# Swaps in a nanobody against an S4 domain protein

The target is an RNA-binding S4 domain-containing protein from Enterobacterales.

Target sequence: MKEKPTETVRLDKWLWAARFYKTRALAREMIEGGKVHYNGQRSKPGKIVELDAMLTLRQGNDERTVRIIGITEQRRPASEAVNLYEETAESIEKREKNGPGAQNERPDHAAP

Starting nanobody, numbered sequentially rather than by an antibody scheme: EVQLVESGGGLVQAGGSLRLSCVASGILSKHAFLAWYRQPPGNERDWVATIYVDWIKYADSVKGRFTVSRDNAKNTLYLQMNSLEPEDTATYYCWDVLNDIWGQGTLVTVSS

This is the structural model for those sequences.
């Protein structure tokens, strides 16, 4: 029987571990408040996260769409936490159009 | 503002097929995060499928029978439903996850 301790992480803990929210309690609050969607679904804080799942989440006025590419229970430094997810190009582009200092992506022509 | 309009619902025999369309009016990002939901009579809305670019995820109950696709030039999301069962009877909705915009729905009735 295959043991899965490293792949059995709750959504609220994963969001905290990946540094999207400062505390696990805040992560739970955001999930329960409908500010986080898992694969286009409202979810519960106890949802077990899976690799390649797609999350959307709110941080104030910002929305991010990220793919889960790493799973851990440990809250890592920011430079390592970014290895747990891959933010989508649209999510980055949308935030950069709405904020100052958009630099890394050339303006791209979205479909009209 | 973006509006979503579903069409293609109707009465179909068990084992039959239908193709639903969801047409967006207004500006829709080429990378919109879109989902299909359904609401069986007297029940809550249930998730059916989500699509983002080439990433697609299906509910277990429809895997292998339903296929999501989209045509960005037409701002249209499709749901091809094959091997329909009476339990697939529901009003089907499309949802723009990031903008929290729902269509009005299209009714699918599957008779035995």
């Amino acid at each position: 029987m295959k043991e899965k301790p490293t792949e059995t992480v709750r959504l609220d803990k994963w969001l905290w571990a990946a540094r999207f929210y400062k505390t696990r309690a805040l992560a739970r609050e955001m999930i329960e408040g409908g500010k986080v969607h898992y694969n286009g679904q409202r979810s519960k804080p106890g949802k077990i996260v899976e690799l390649d799942a797609m999350l959307t989440l709110r941080q104030g006025n910002d929305e991010r769409t990220v793919r889960i590419i790493g799973i851990t229970e440990q809250r890592r430094p920011a430079s390592e936490a970014v290895n747990l997810y891959e933010e989508t190009a649209e999510s980055i582009e949308k935030r950069e159009k709405n904020g100052p200092g958009a630099q890394n992506e050339r303006p791209d022509h979205a479909a009209p | 503002e973006v509006q979503l309009v579903e069409s293609g619902g109707g009465l179909v025999q068990a084992g039959g097929s239908l193709r639903l369309s969801c047409v967006a009016s207004g500006i829709l990002s080429k990378h919109a995060f879109l989902a299909w939901y359904r609401q069986p009579p007297g029940n809550e809305r249930d998730w059916v499928a989500t699509i983002y670019v080439d990433w697609i995820k299906y509910a277990d109950s429809v895997k292998g029978r339903f296929t999501v696709s989209r045509d960005n030039a037409k701002n249209t999301l499709y749901l091809q439903m094959n091997s329909l069962e009476p339990e697939d009877t529901a009003t089907y909705y499309c949802w723009d996850v990031l903008n929290d915009i729902w269509g009005q729905g299209t009714l699918v009735t599957v008779s035995s």

All structures and effects on binding described here are computed, not measured.

## Trial 1: Tyr52Trp

In the binder's CDR2, Tyr52 hydrogen-bonds to target Thr88 and rests against it and Glu90. Can tryptophan take its place?

Predicted affinity is far lower than for the starting design, which remains the reference. No reliable pose emerges; perhaps this setting favors tyrosine's shape or hydroxyl.

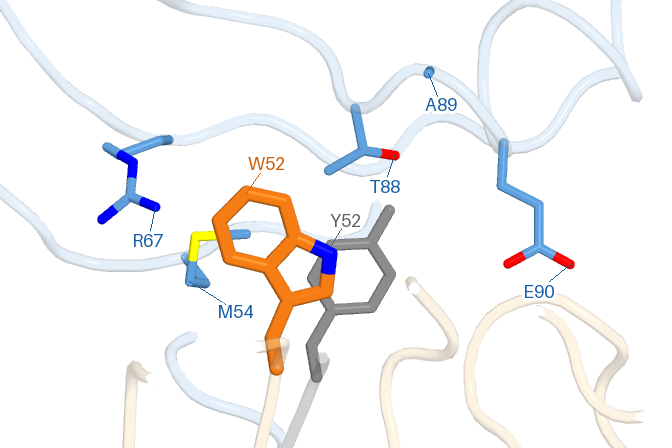
Tyr52Trp near target Met54, Thr88 and Glu90, with the old side chain gray, the new one orange and target residues blue. Each close-up shows one of several predicted models, with close polar atoms joined by dashes; the discussion ignores those that don't recur across predictions.

## Trial 2: Trp55Arg

Trp55 of CDR2 lies against target Asn39, Ala53 and Met54 and hydrogen-bonds to the target's Asp52 backbone. What does arginine do here?

The swap is predicted to be very harmful. Its placement is uncertain, but a flexible, charged chain probably cannot replace the broad ring.

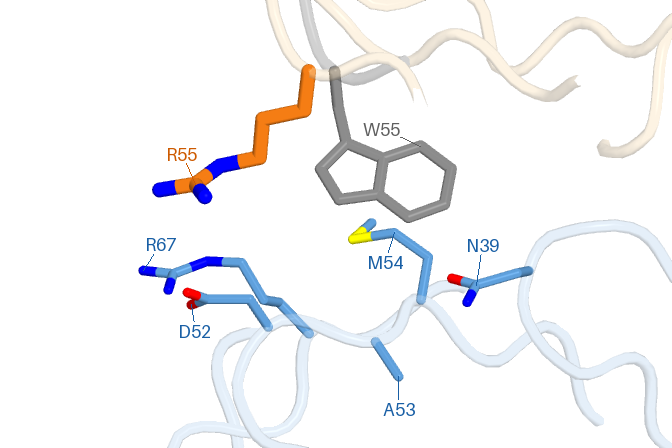
Trp55Arg beside target Asn39, Asp52, Ala53 and Met54.

## Trial 3: Tyr52Leu

Can leucine stand in for binder Tyr52 against target Thr88 and Glu90?

Predicted affinity is much lower, with no dependable pose. Leucine lacks both an aromatic face and a hydrogen-bonding group, and either may matter.

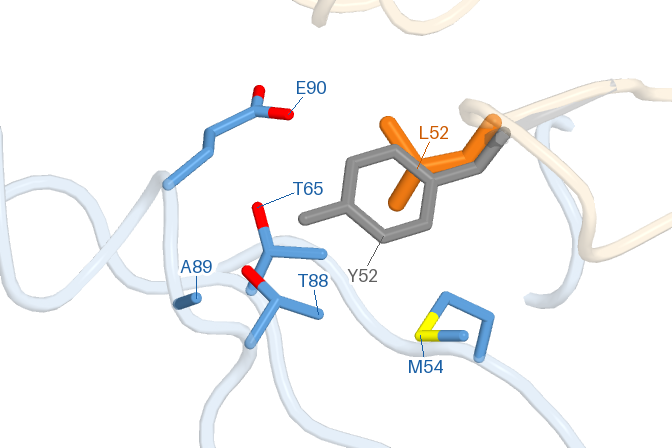
Tyr52Leu near target Met54, Thr88 and Glu90.

## Trial 4: His31Lys

His31 in CDR1 leans on target Glu90. How does lysine fare beside this acid?

The swap is predicted to be deleterious. Although the charges are complementary, no convincing complex forms in the model, leaving the cause unclear.

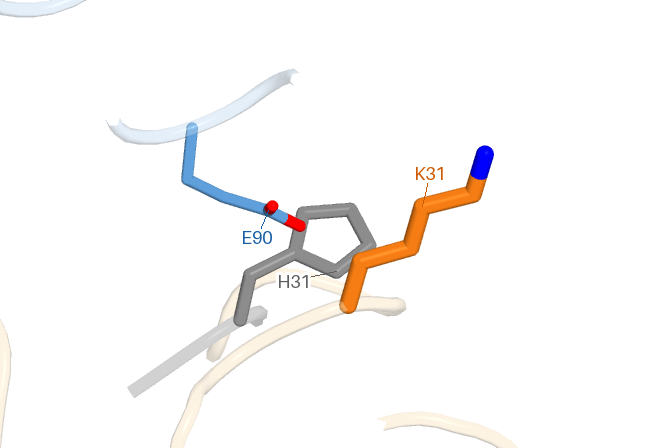
His31Lys beside target Glu90.

## Trial 5: His31Asp

What if binder His31, against target Glu90, becomes aspartate?

Predicted affinity is higher, and this design becomes the reference. Asp31 still touches Glu90, a like-charged neighbor, so the contacts do not explain the gain.

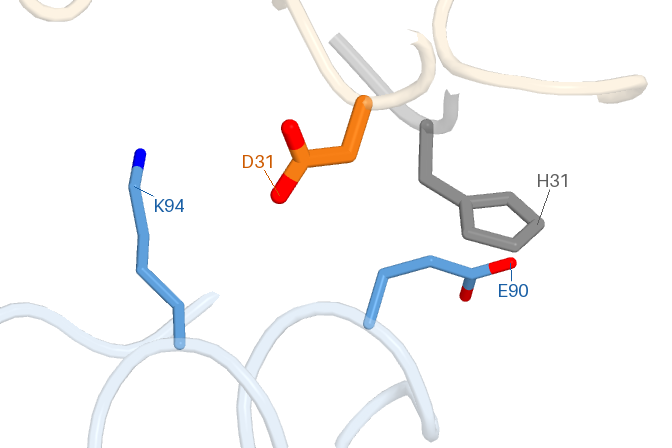
His31Asp with target Glu90 and Lys94.

## Trial 6: Thr50Asn and Tyr52Trp

In CDR2, Thr50 hydrogen-bonds to the backbone of target Asn39 and touches Asn39 and Gly40. Tyr52 now meets target Thr65 as well as Thr88. Can both grow?

The pair is predicted to be strongly deleterious. No trustworthy pose results, and neither swap can be blamed alone.

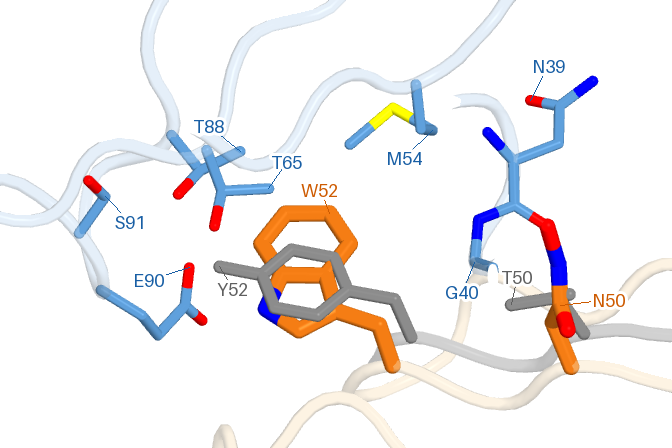
Thr50Asn and Tyr52Trp near target Asn39, Gly40, Thr65 and Thr88.

## Trial 7: Thr50Ser

Binder Thr50 sits against target Asn39 and Gly40. What follows from removing its methyl group?

Thr50Ser is predicted to be beneficial and joins the reference. Serine sheds the packing but keeps the hydrogen bond to Asn39's backbone, while binder Asp31 gains a salt bridge to target Lys94. The smaller side chain may let the binder settle more comfortably.

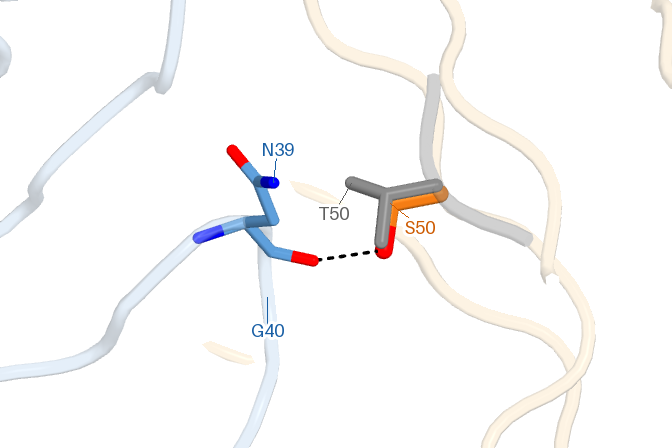
Thr50Ser beside target Asn39 and Gly40.

## Trial 8: Asn99Asp

Asn99 in CDR3 has no lasting contact with the target. Does a negative charge here matter?

The swap is predicted to be neutral, so the reference stands. Aspartate finds no steady partner either, which probably explains the indifference.

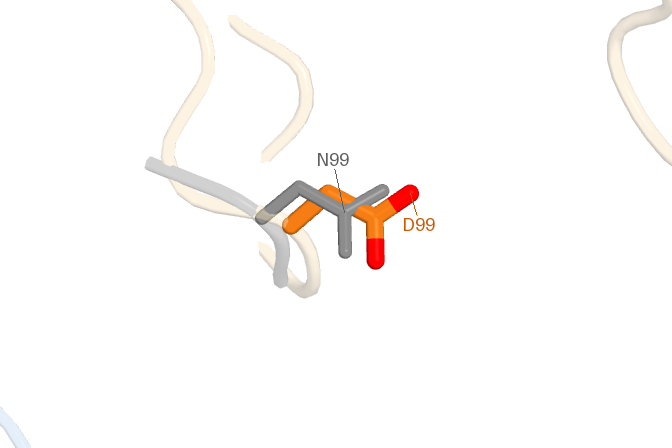
Asn99Asp, with no target residue close enough to draw.

## Trial 9: Ala35Gln and Tyr52Thr

Binder Ala35, in CDR1, grazes target Gly40, while Tyr52 contacts target Thr65 and Thr88. What if the first grows and the second shrinks?

Predicted affinity is far lower, and the pose is unresolved. Crowding by glutamine or loss of the ring could each be responsible.

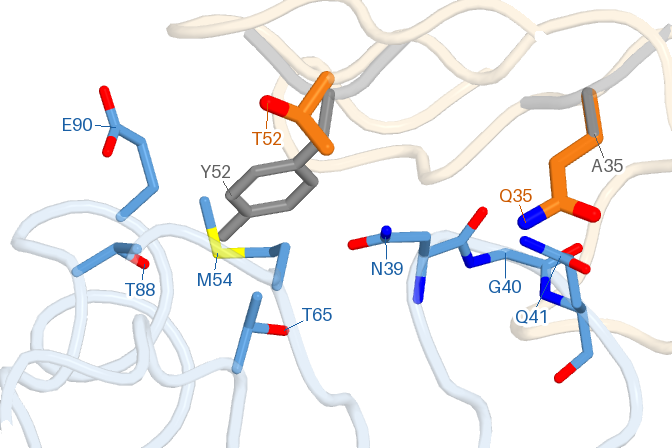
Ala35Gln and Tyr52Thr overlaid on the reference pose, near target Gly40, Thr65 and Thr88.

## Trial 10: Ser50Glu and Leu98Phe

Binder Ser50 bonds to the target's Asn39 backbone, and Leu98 of CDR3 rests on target Thr56. How do larger residues fare at both?

Together they are predicted to be very harmful, yielding no credible pose. Glutamate may be too long for serine's niche, but phenylalanine's share is unknown.

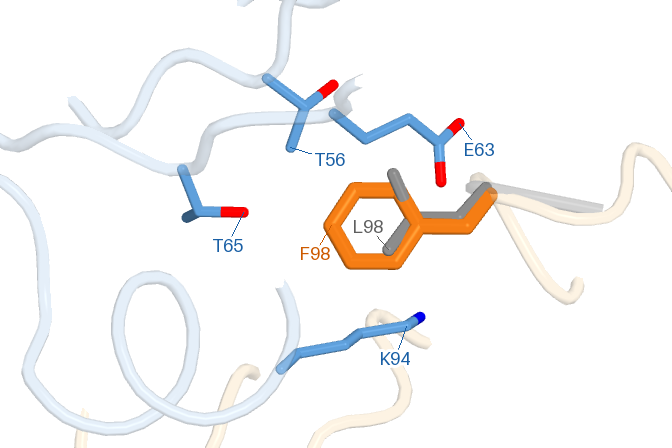
Leu98Phe overlaid on the reference pose, near target Thr56, Glu63 and Thr65.

## Trial 11: Asp31Ser and Trp95Asp

Binder Asp31 touches target Glu90 and pairs with Lys94, while Trp95 in CDR3 covers target His37 and Arg42. What do serine and aspartate offer instead?

Predicted affinity is lower. Ser31 stays against Glu90 without the salt bridge, and Asp95 only brushes target Gly40 and Arg42. Either loss might outweigh a new backbone hydrogen bond from binder Leu98 to target Arg58.

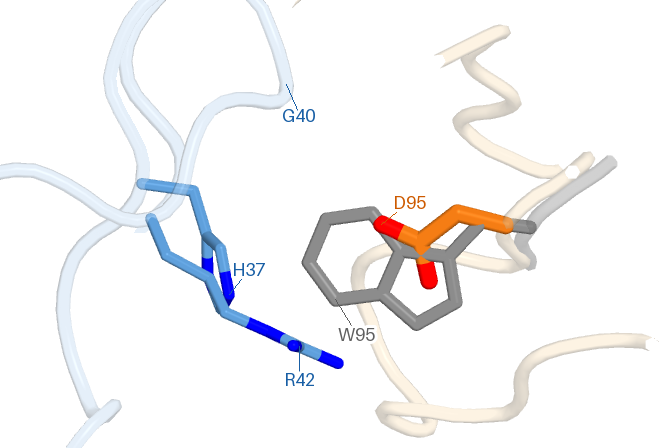
Trp95Asp near target His37, Gly40 and Arg42.

## Trial 12: Tyr52Val

Binder Tyr52 packs against target Thr65 and Thr88, hydrogen-bonding to the latter. How does valine compare?

It is predicted to be highly deleterious. Val52 reaches only target Met54. Binder Asp31 trades its salt bridge for a bond to the target's Glu90 backbone, and binder Val53 and Val97 lose contacts. Valine is probably too short to span the site.

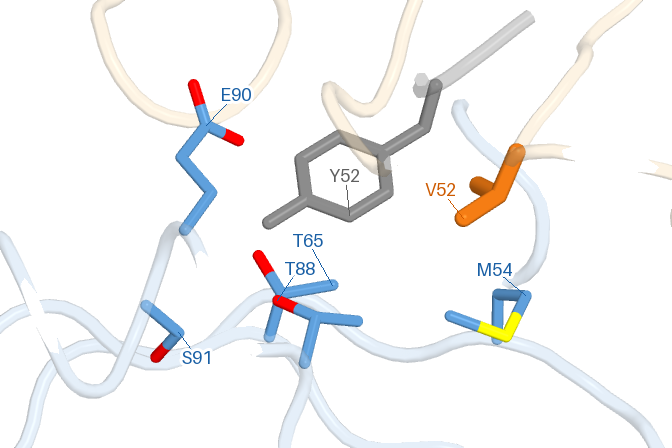
Tyr52Val near target Met54, Thr65 and Thr88.

## Trial 13: Lys30Ser and Tyr52Trp

Lys30 in CDR1 has no steady target partner, while binder Tyr52 holds target Thr65 and Thr88. What happens when they become serine and tryptophan?

The pair is predicted to be helpful, giving a new reference. The pose shifts: Trp52 lies against target Met54 and Thr88, while Ser30 remains unengaged. Binder Ser29 meets target Glu90, and Asp31 gives up its salt bridge but hydrogen-bonds to the backbones of target Ala89 and Glu90. Binder Phe33 leaves target Thr56, and binder Val53 leaves Glu90.

Given its earlier results, tryptophan seems to depend on its surroundings, perhaps the serines at 30 and 50. Neither swap's contribution is isolated.

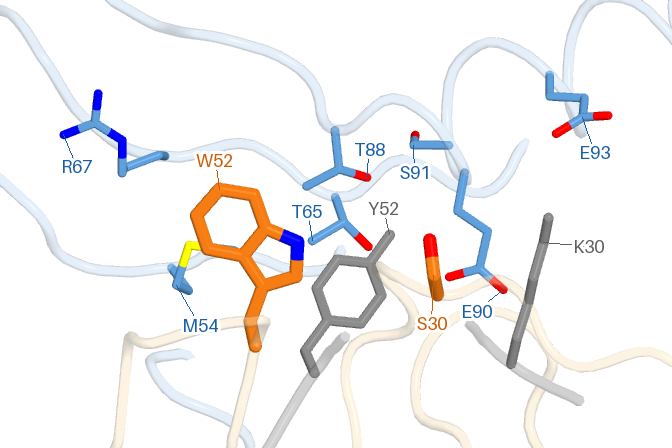
Lys30Ser and Tyr52Trp, with target Met54, Thr88 and Glu90.

## Trial 14: Leu98Val

Binder Leu98 now nestles among target Glu63, Arg64, Glu90, Ser91 and Lys94, with a backbone hydrogen bond to Lys94. What does shortening it do?

Predicted affinity is much lower. Valine keeps the bond but packs only against target Thr65 and Glu90, suggesting that leucine's reach matters.

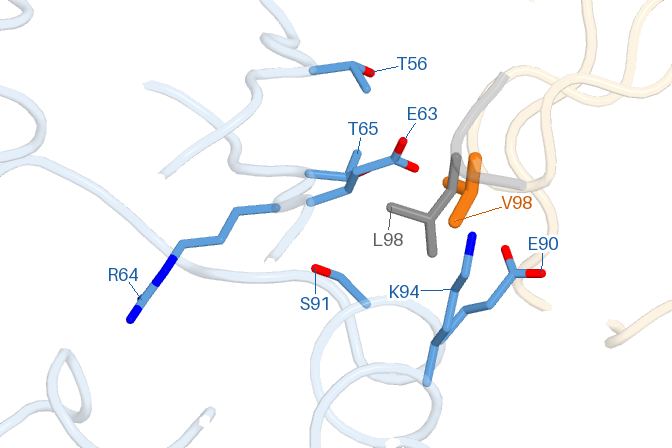
Leu98Val among target Glu63, Arg64, Thr65, Glu90 and Lys94.

## Trial 15: Asp31Trp and Asp100Arg

Binder Asp31 bonds to the target backbone at Ala89 and Glu90, and Asp100 in CDR3 skims target Arg58. How do tryptophan and arginine fare?

This combination is predicted to be severely harmful, with no reliable pose. Lost backbone bonds or repulsion between the arginines could contribute.

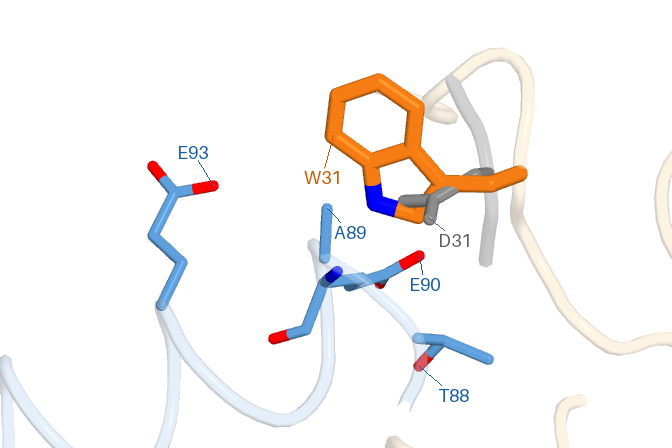
Asp31Trp near target Thr88, Ala89 and Glu90.

## Trial 16: Ser50Pro

Binder Ser50 hydrogen-bonds to the target's Asn39 backbone. Can proline serve here?

Predicted affinity is far lower. Pro50 hardly reaches Asn39, and binder Asn99 loses a hydrogen bond to target Glu90. New contacts from binder Phe33, Trp47 and Trp95 do not compensate. The missing hydroxyl is a likely cause, and proline may also distort the strand.

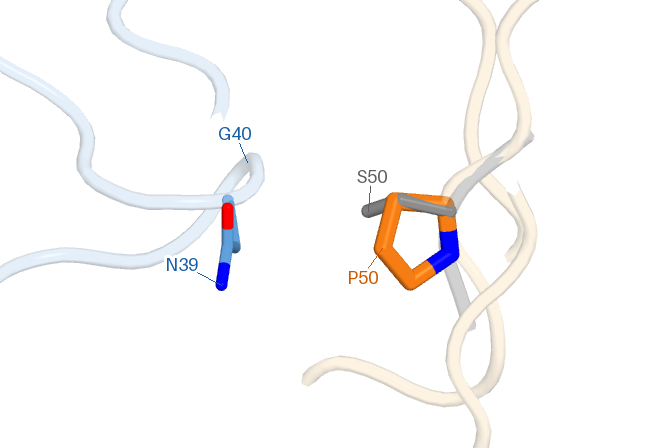
Ser50Pro beside target Asn39 and Gly40.

## Trial 17: Phe33Trp

Phe33 in CDR1 sits among target Asn39, Gly40, Met54 and Thr65. What does a bigger ring do?

The swap is predicted to be strongly deleterious. No pose is dependable, but tryptophan plausibly overfills the space.

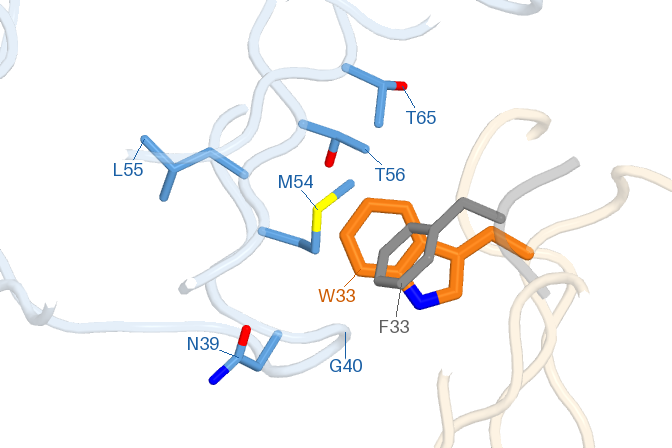
Phe33Trp among target Asn39, Gly40, Met54 and Thr65.

## Trial 18: Asp31Asn and Asn99Asp

Binder Asp31 bonds to the backbone of target Ala89 and Glu90, close to Glu90's like charge. Binder Asn99 now hydrogen-bonds to target Glu90 and Lys94. What if acid and amide trade places?

Predicted affinity is much lower. Asn31 loses the backbone bonds, Asp99 forms a salt bridge to Lys94 but releases Glu90, and binder Leu98 leaves target Arg64. The lost bonds probably outweigh the new charge pair. Since position 99 now engages the target, its earlier neutral result does not clear it.

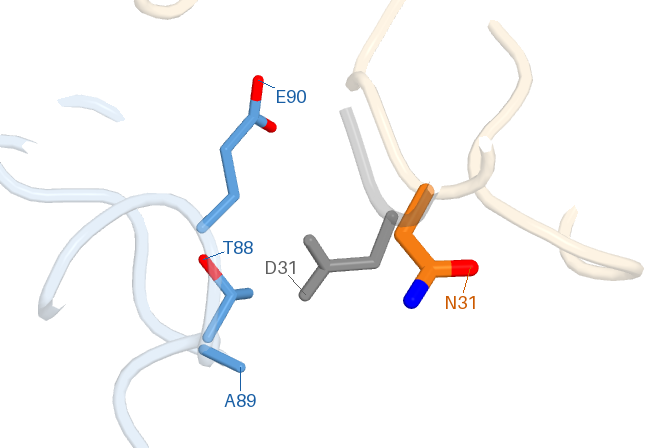
Asp31Asn near target Thr88, Ala89 and Glu90.

## The resulting design

The best design comes from trial 13 and carries Lys30Ser, His31Asp, Thr50Ser and Tyr52Trp. Its modelled interface is confident, and its predicted affinity is far higher than the starting nanobody's.

Final sequence: EVQLVESGGGLVQAGGSLRLSCVASGILSSDAFLAWYRQPPGNERDWVASIWVDWIKYADSVKGRFTVSRDNAKNTLYLQMNSLEPEDTATYYCWDVLNDIWGQGTLVTVSS

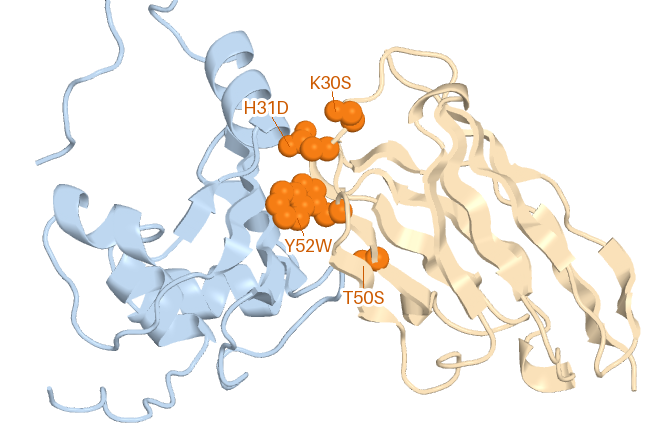
The final complex, with the target pale blue, the binder pale orange and side chains that differ from the start as orange spheres.

## What this target wants

The predictions favor aromatic binder residues around target Asn39, Gly40 and Met54: phenylalanine at 33, tryptophan at 55, and a large ring at 52 reaching target Thr88. Tryptophan at 52 is favored only alongside Ser30, Asp31 and Ser50. Binder Trp95 covers target His37, though it is never changed alone.

They also favor short polar side chains bonding to target backbone: serine at 50 for Asn39, and aspartate at 31 for Ala89 and Glu90, despite the nearby negative charge. In the final pose, binder Leu98 fits between the target's Glu63–Arg64 strand and its Glu90–Lys94 helix, where binder Asn99 adds hydrogen bonds.

The predictions argue against aliphatic residues at 52, tryptophan at 33, proline at 50, valine at 98, and positive charges placed at 31 or 55 simply because a target acid is near.